A single tryptophan, set on a strand among leucines and acidic loops, marks the site on pyridoxamine 5'-phosphate oxidase that this helical minibinder faces. Every structure and outcome described here comes from a computational model, plausible but untested by experiment.

Target sequence: MTMATWLRSLPSLTGTPPTPDAEPLPDQPEELFERWIRQAVDAGVAEAHGATLSTVDAHGVPDARTLILKDLGPDGWAFAGPRASAKAAQLAAHPAAALTFWWPAVLRSVRVRGRVVEASAEESAADLAARSAAARDGIGPGEWVLWRLVADRVEFWQGSPDRRHLRTIYRRTDDGWQLTDPESETR

Starting binder: HRRRRRRDDDDRRRIARRIRRLAFRLQNAINRRRRRLRRRLREIENGGGGGGSSEEEAKRIRKELKILNKIRNSSLMKLLFRLYFTLLQSQ

The two are predicted to dock like this:
């Protein structure tokens, strides 16, 4: 059996879409994200706050790693890590990133794109202090960083067993958000 | 038999996509107007030279924002989304 044949033999689209919410979509993508991650947790998705952070280096080459979402609010999607890390160097050179969430049990994915800002030294220290003693060990002052992704585009993907998947895209405007129909965007 | 079901599914999807586009356009239009009005209200409040005509404009803006909020949360808006989801699920 070839690798290709074996990969095609693995089951796909095995999750169960949640019952759709018949209410109008929220004005803010953060509200829809909170609704979706809570539904993922309720459906038993392990580590639903786990995400892939995608960055680019100084030469425009993409890089990625798995981490966890630390906070979500009006200031954006928060994540953290060592100042002496590849992502820290890459964000310092090119402060743009994406976060991707995959919740297979509910056939959902979320993609968050935007500019990244470093949080205050106080916020970074607070995040470090909230970690377990083992996770704090060996990390000195200023060696831990909290970042916030200030999104300009958030895509909510709902899979379907019949492969007719739905995309809901929020695009940031000057002082709000606009919903985008994927067909009109891709002409 | 199977081809007839596929055609009916395609037609239902086409209708659902049109209702979705209508719902998005309506929500976007309401929110564009709300944003323009909020921006103008901030300009009046931050302008520092508020006269009687500026206060009357701010009062009219607040009244229009209340109306737009009612439309945004109306039973008509909820019906559009419910119809979209119902057509999506009718398989």

Mutations always refer to the binder. Each variant is built on and compared with the reference, the best design so far, beginning with the starting binder.

What happens with p.Arg17Glu, p.Arg20Glu, p.Arg21Gln and p.Gln91Met? Arg17 and Arg21 form salt bridges with target Glu183, Arg21 also pairs with target Asp181, and Arg20 hydrogen-bonds to the target's Arg167 backbone; Gln91 has no lasting contact. The modelled interaction gets far weaker, and the binder finds no reliable placement. Turning a positive patch negative beside target carboxylates probably causes repulsion.

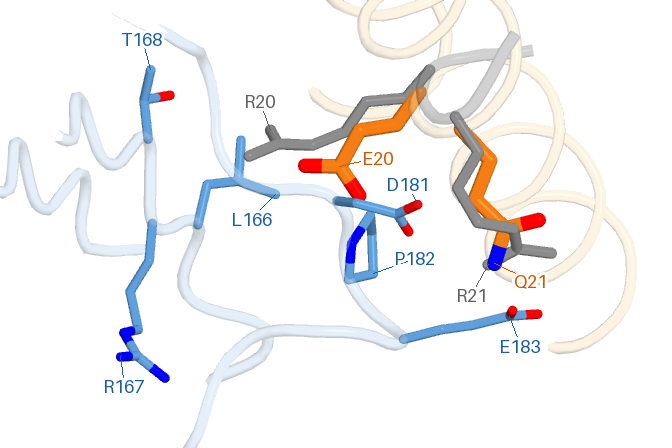
p.Arg20Glu and p.Arg21Gln near target Arg167, Asp181 and Glu183, with old side chains gray, new ones orange and target residues blue. Only one of the repeated predictions is pictured each time, with dashes for its possible hydrogen bonds; only those that persist from model to model count as bonds in the text.

How do p.Arg39His and p.Arg42Lys fare, given that both arginines pair with target Asp175? Computed binding is essentially unchanged, and the reference stays. Neither new residue holds a contact, suggesting that these peripheral salt bridges contribute little.

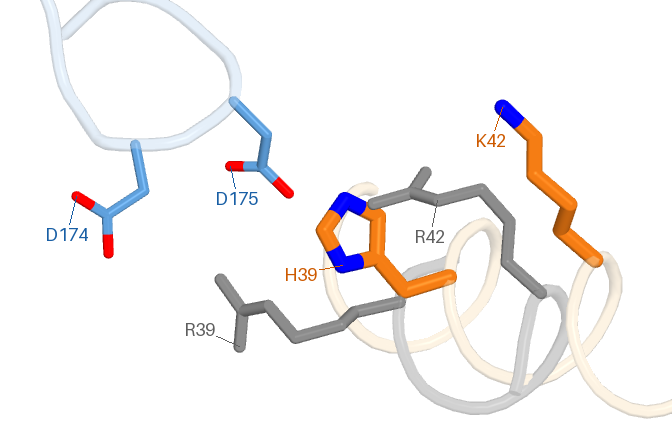
p.Arg39His and p.Arg42Lys beside target Asp174 and Asp175.

What about p.Gln27Tyr, p.Asn28Phe, p.Asn31Gln and p.Arg72Asn? Gln27 and Arg72 hydrogen-bond to the target's Leu25 backbone and Asn28 to its Leu179 backbone, while Asn31 and Arg72 engage target Asp27. The set is predicted to destabilize the complex severely, leaving no dependable binding arrangement. Aromatic rings may fit poorly where small amides met the backbone, though no mutation is isolated.

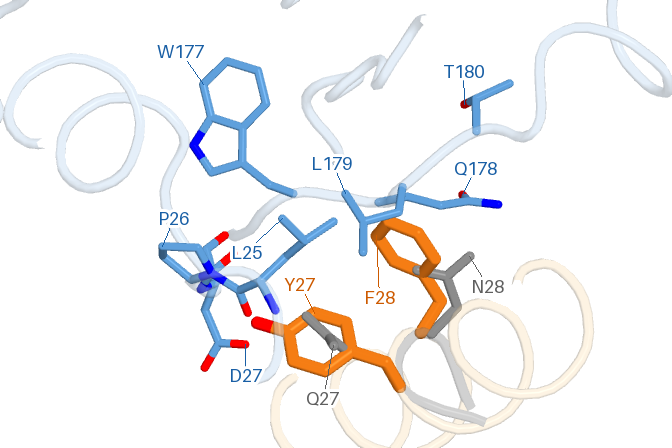
p.Gln27Tyr and p.Asn28Phe, overlaid on the earlier design's pose, near target Leu25, Asp27 and Leu179.

Where do p.Arg13Asp, p.Arg17Tyr, p.Phe24Val and p.Gln91Leu lead? Arg13 lies against the like-charged target Arg164, Arg17 pairs with target Glu183, Phe24 rests on target Leu25, Leu179 and Thr180, and Gln91 is free. This variant comes out far behind in the prediction, without a trustworthy placement. Valine probably cannot fill the ring's hydrophobic space, and losing Arg17's charge may add to the cost.

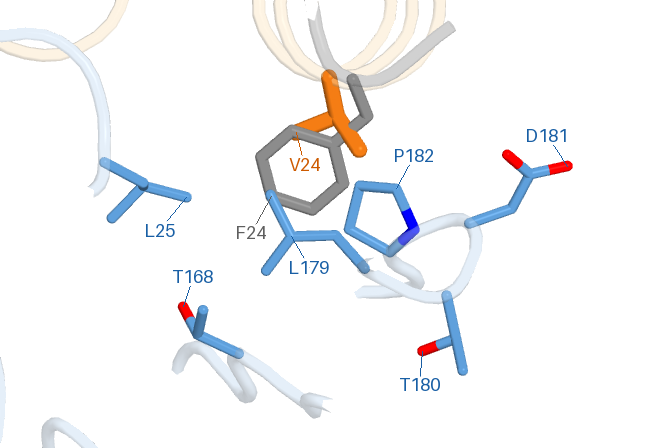
p.Phe24Val among target Leu25, Leu179 and Thr180.

What follows from p.Leu88Asn and p.Gln91Arg, where Leu88 leans on target Leu166 and Gln91 has no steady partner? The prediction is about level, so the reference holds. Asn88 only grazes target Arg164, Arg91 stays free, and nearby contacts with target Pro20 and Asp21 lapse. The binder's tail seems to carry little weight.

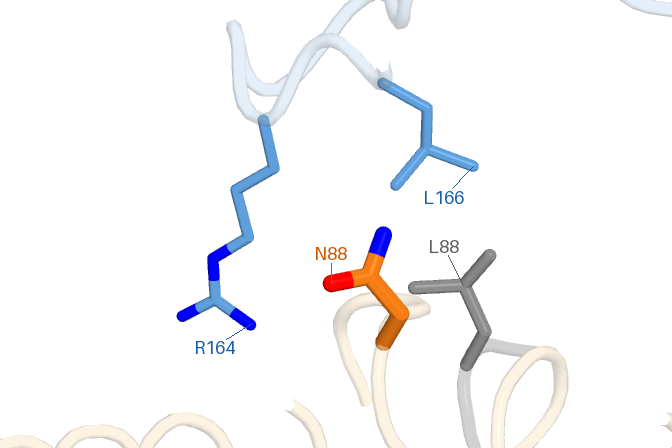
p.Leu88Asn near target Arg164 and Leu166.

How does the binder respond to p.Arg14Lys, p.Asn31Met, p.Arg35Ala and p.Arg36Lys? Asn31 hydrogen-bonds to target Asp27, and Arg35 to target Thr173 and the Trp177 backbone; Arg14 and Arg36 lack stable partners. Computed binding goes up, and this becomes the reference. Met31 lies against target Asp27, Trp177 and Leu179, while Ala35 meets target Asp175 and Lys36 brushes it. Methionine's nonpolar coverage may outweigh the lost hydrogen bonds, but the credit belongs to the set.

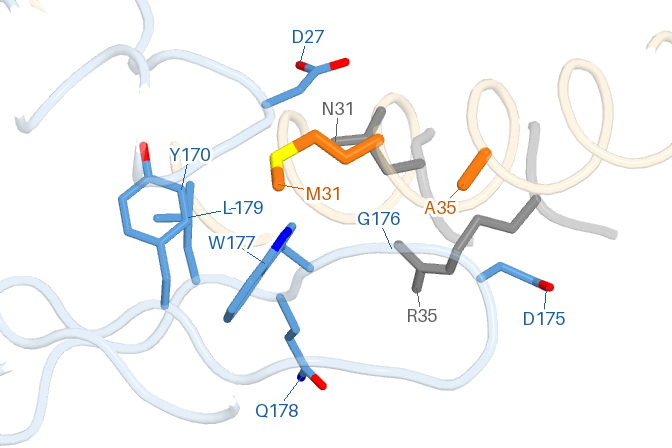
p.Asn31Met and p.Arg35Ala near target Asp27, Asp175, Trp177 and Leu179.

What do p.Arg72Gln and p.Phe81Met do? Arg72 engages the target's Leu25 backbone and Asp27, and Phe81 covers target Glu23, Pro24 and Leu25. The modelled interaction hardly changes, and neither is kept. Gln72 retains the backbone bond and touches target Pro24, while Met81 shifts to target Ala22. The salt bridge from position 72 appears dispensable, perhaps because binder Arg34 also serves target Asp27.

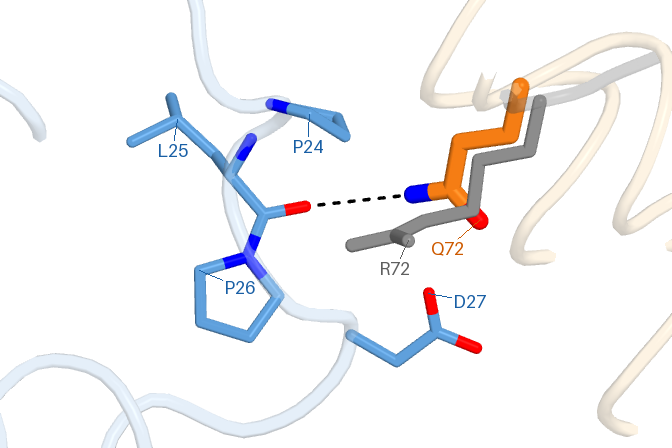
p.Arg72Gln beside target Pro24, Leu25 and Asp27.

And p.Asp9Ala with p.Phe81Leu? Asp9 has no regular contact, and Phe81 still covers target Glu23 through Leu25. The pair is predicted to stabilize the complex and is carried forward. Leu81 spans target Ala22 through Pro24, Ala9 remains free, and binder Arg72 loses its salt bridge. The contacts offer no clear explanation, though alanine may help by favoring a helix.

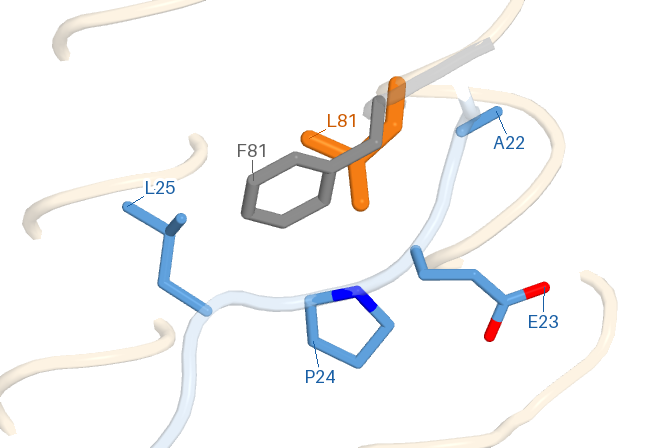
p.Phe81Leu against target Ala22 through Leu25.

What comes of p.Arg17Leu, p.Arg20Lys, p.Asn73Thr and p.Leu81Met? Arg17 touches target Glu183, and Arg20 bonds to the target's Arg167 backbone, Thr168 and Asp181. Asn73 skims target Pro24, and Leu81 spans target Ala22 through Pro24. Computed binding goes down sharply. Lys20 keeps the salt bridge but loses the strand hydrogen bonds, Leu17 and Thr73 make only glancing contact, and Met81 retains just target Ala22. Since methionine at 81 was tolerated earlier, the lost arginines are likelier causes.

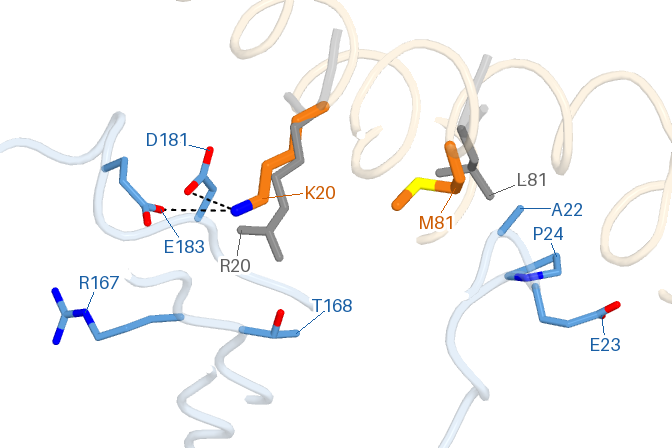
p.Arg20Lys and p.Leu81Met with target Ala22, Arg167, Thr168 and Asp181.

How do p.Arg13Phe, p.Arg34Lys, p.Leu81Tyr and p.Phe85Trp compare? Arg13 abuts target Arg164, Arg34 pairs with target Asp27, and Leu81 and Phe85 line the target's loop from Pro20 to Pro24. The variant comes out ahead in the prediction and is the new reference. Phe13 and Trp85 both reach target Leu166, Tyr81 extends to target Leu25, and Lys34 keeps the salt bridge. Binder Asp10 now pairs with target Arg164, and Arg17 with target Asp181. Broader aromatic packing and relief of a charge clash plausibly work together.

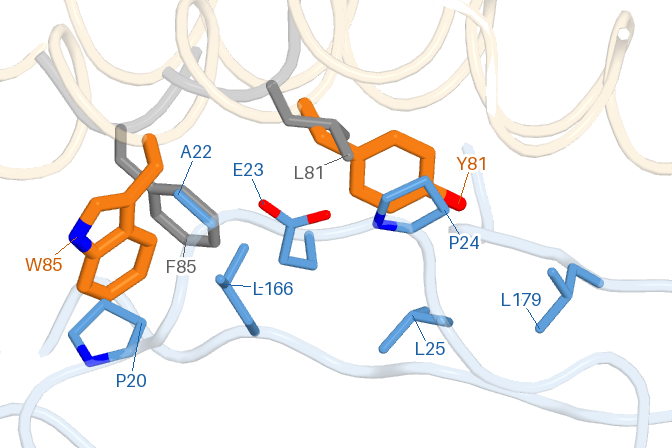
p.Leu81Tyr and p.Phe85Trp near target Pro20, Pro24, Leu25 and Leu166.

What is the effect of p.Arg20Lys, p.Phe24Tyr, p.Asn28Ile and p.Ala35Asp? Arg20 bonds to the target strand and Asp181, Phe24 sits among target Leu25, Thr168 and Leu179, Asn28 bonds to the target's Leu179 backbone, and Ala35 touches target Asp175. The modelled interaction gets much weaker. The binder shifts, and although Tyr24 gains backbone hydrogen bonds, Lys20 nearly disengages, Ile28 loses its bond and Asp35 approaches the like-charged target Asp175. Those new bonds apparently cannot repay the disruption.

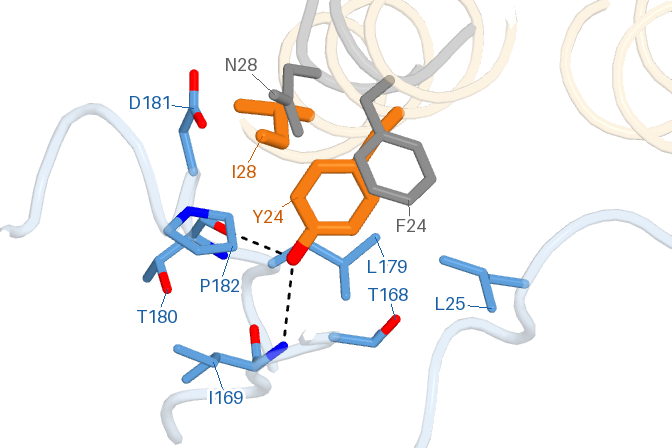
p.Phe24Tyr and p.Asn28Ile near target Ile169, Leu179 and Thr180, with the old binder overlaid on the new pose.

What if the mutations are just p.Phe13Tyr and p.Arg20Lys? Phe13 rests on target Arg164 and Leu166, while Arg20 links target Leu166, Arg167, Thr168 and Asp181. This variant is inferior by the score. Tyr13 trades target Leu166 for a hydrogen bond to target Glu183, and Lys20 keeps only the Arg167 backbone bond. Lysine's single amino group probably cannot bridge partners as arginine's broad guanidinium does, though Tyr13 may share the blame.

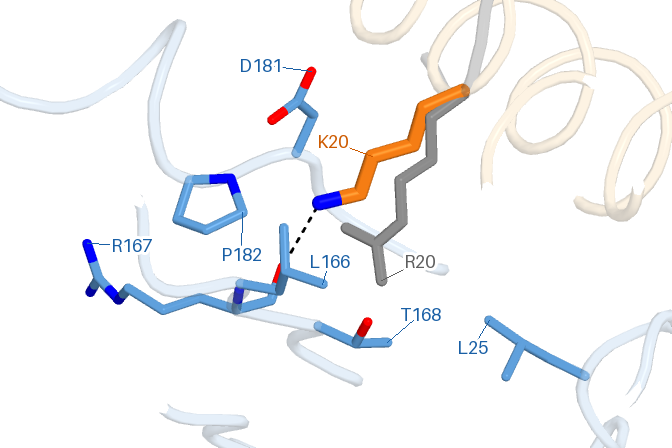
p.Arg20Lys near target Leu166, Arg167, Thr168 and Asp181.

How do p.Arg17Leu, p.Arg21Glu, p.Gln27Ala and p.Arg82Glu turn out? Arg17 and Arg21 bond to target Asp181 and the Pro182 backbone, Gln27 bonds to the target's Leu25 backbone and Asp27, and Arg82 grazes target Ala22. Computed binding goes down. Leu17 moves to target Glu183 and Ser184, Glu21 and Ala27 scarcely reach the target, and Glu82 rests on target Ala22. Stripping salt bridges and hydrogen bonds from the acidic loops is the likely cost.

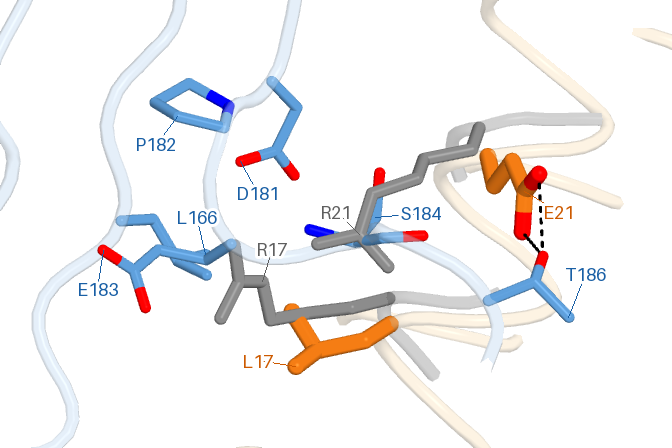
p.Arg17Leu and p.Arg21Glu beside target Asp181 through Ser184.

What results from p.Arg6Glu and p.Arg72Lys? Arg6 sits near the like-charged target Arg164, and Arg72 engages the target's Leu25 backbone and Asp27. The modelled interaction gets stronger, and both join the reference. Glu6 forms a salt bridge and a backbone hydrogen bond with target Arg164, while Lys72 preserves the old polar links and touches target Pro24. Replacing repulsion with attraction is a plausible reason, although neither mutation is tried alone.

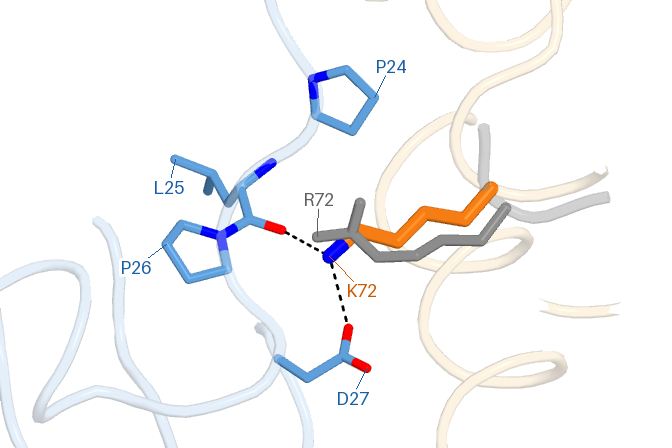
p.Arg72Lys beside target Pro24, Leu25 and Asp27.

What about p.Ala9Glu, p.Arg20Tyr, p.Arg39Tyr and p.Trp85Thr? Ala9 brushes target Arg164, Arg20 joins the target strand to Asp181, Arg39 pairs with target Asp175, and Trp85 covers target Pro20, Ala22 and Leu166. The set is predicted to destabilize the complex greatly. Tyr20 loses the backbone bond and salt bridge, Thr85 reaches only target Pro20, and Tyr39 keeps just packing. Glu9 gains nothing, and binder Glu6 releases target Arg164. The losses at 20 and 85 probably matter more than the one at 39, where the salt bridge seemed expendable earlier.

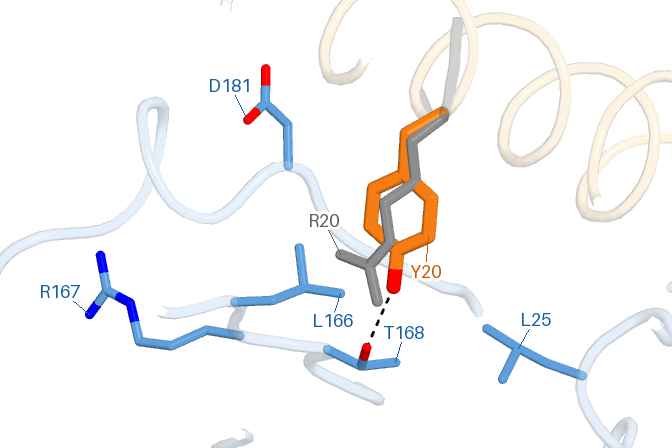
p.Arg20Tyr near target Leu166, Arg167, Thr168 and Asp181.

The best design overall is the reference that gained p.Arg6Glu and p.Arg72Lys. It comes out far ahead of the start in the prediction, with a confidently modelled interface.

Final binder: HRRRRERDADDRFKIARRIRRLAFRLQNAIMRRKAKLRRRLREIENGGGGGGSSEEEAKRIRKELKILNKIKNSSLMKLLYRLYWTLLQSQ

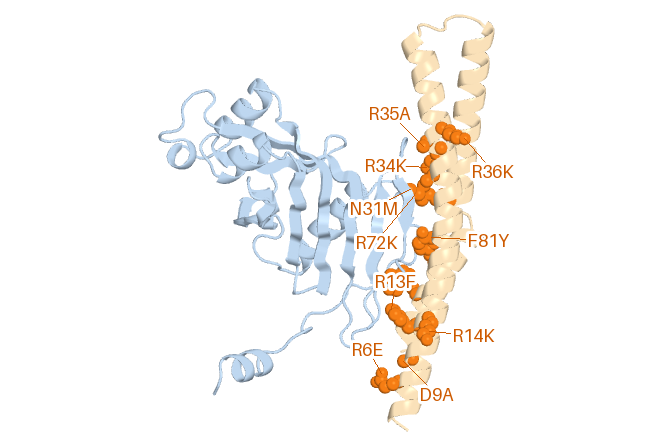
The final complex, with the target pale blue, the binder pale orange and side chains that differ from the start as orange spheres.

So what does this target want? The predictions favor arginines at binder positions 17, 20 and 21, facing target Asp181 and the nearby backbone. They favor Phe24 over target Leu25 and Leu179, with the amides Gln27 and Asn28 bonding to those residues' backbones. Around this core, they prefer acidic residues at 6 and 10 for target Arg164, aromatics at 13, 81 and 85 for target Leu166 and the proline-rich loop, methionine at 31 against target Trp177, and lysines at 34 and 72 for target Asp27. Positions 39, 42, 88 and 91 look tolerant.

Since the mutations came in groups, these preferences are inferences. The predictions argue against like charges facing target Arg164, Asp175 or Asp181, against altering Phe24 or Asn28, and against replacing Arg20, even with lysine.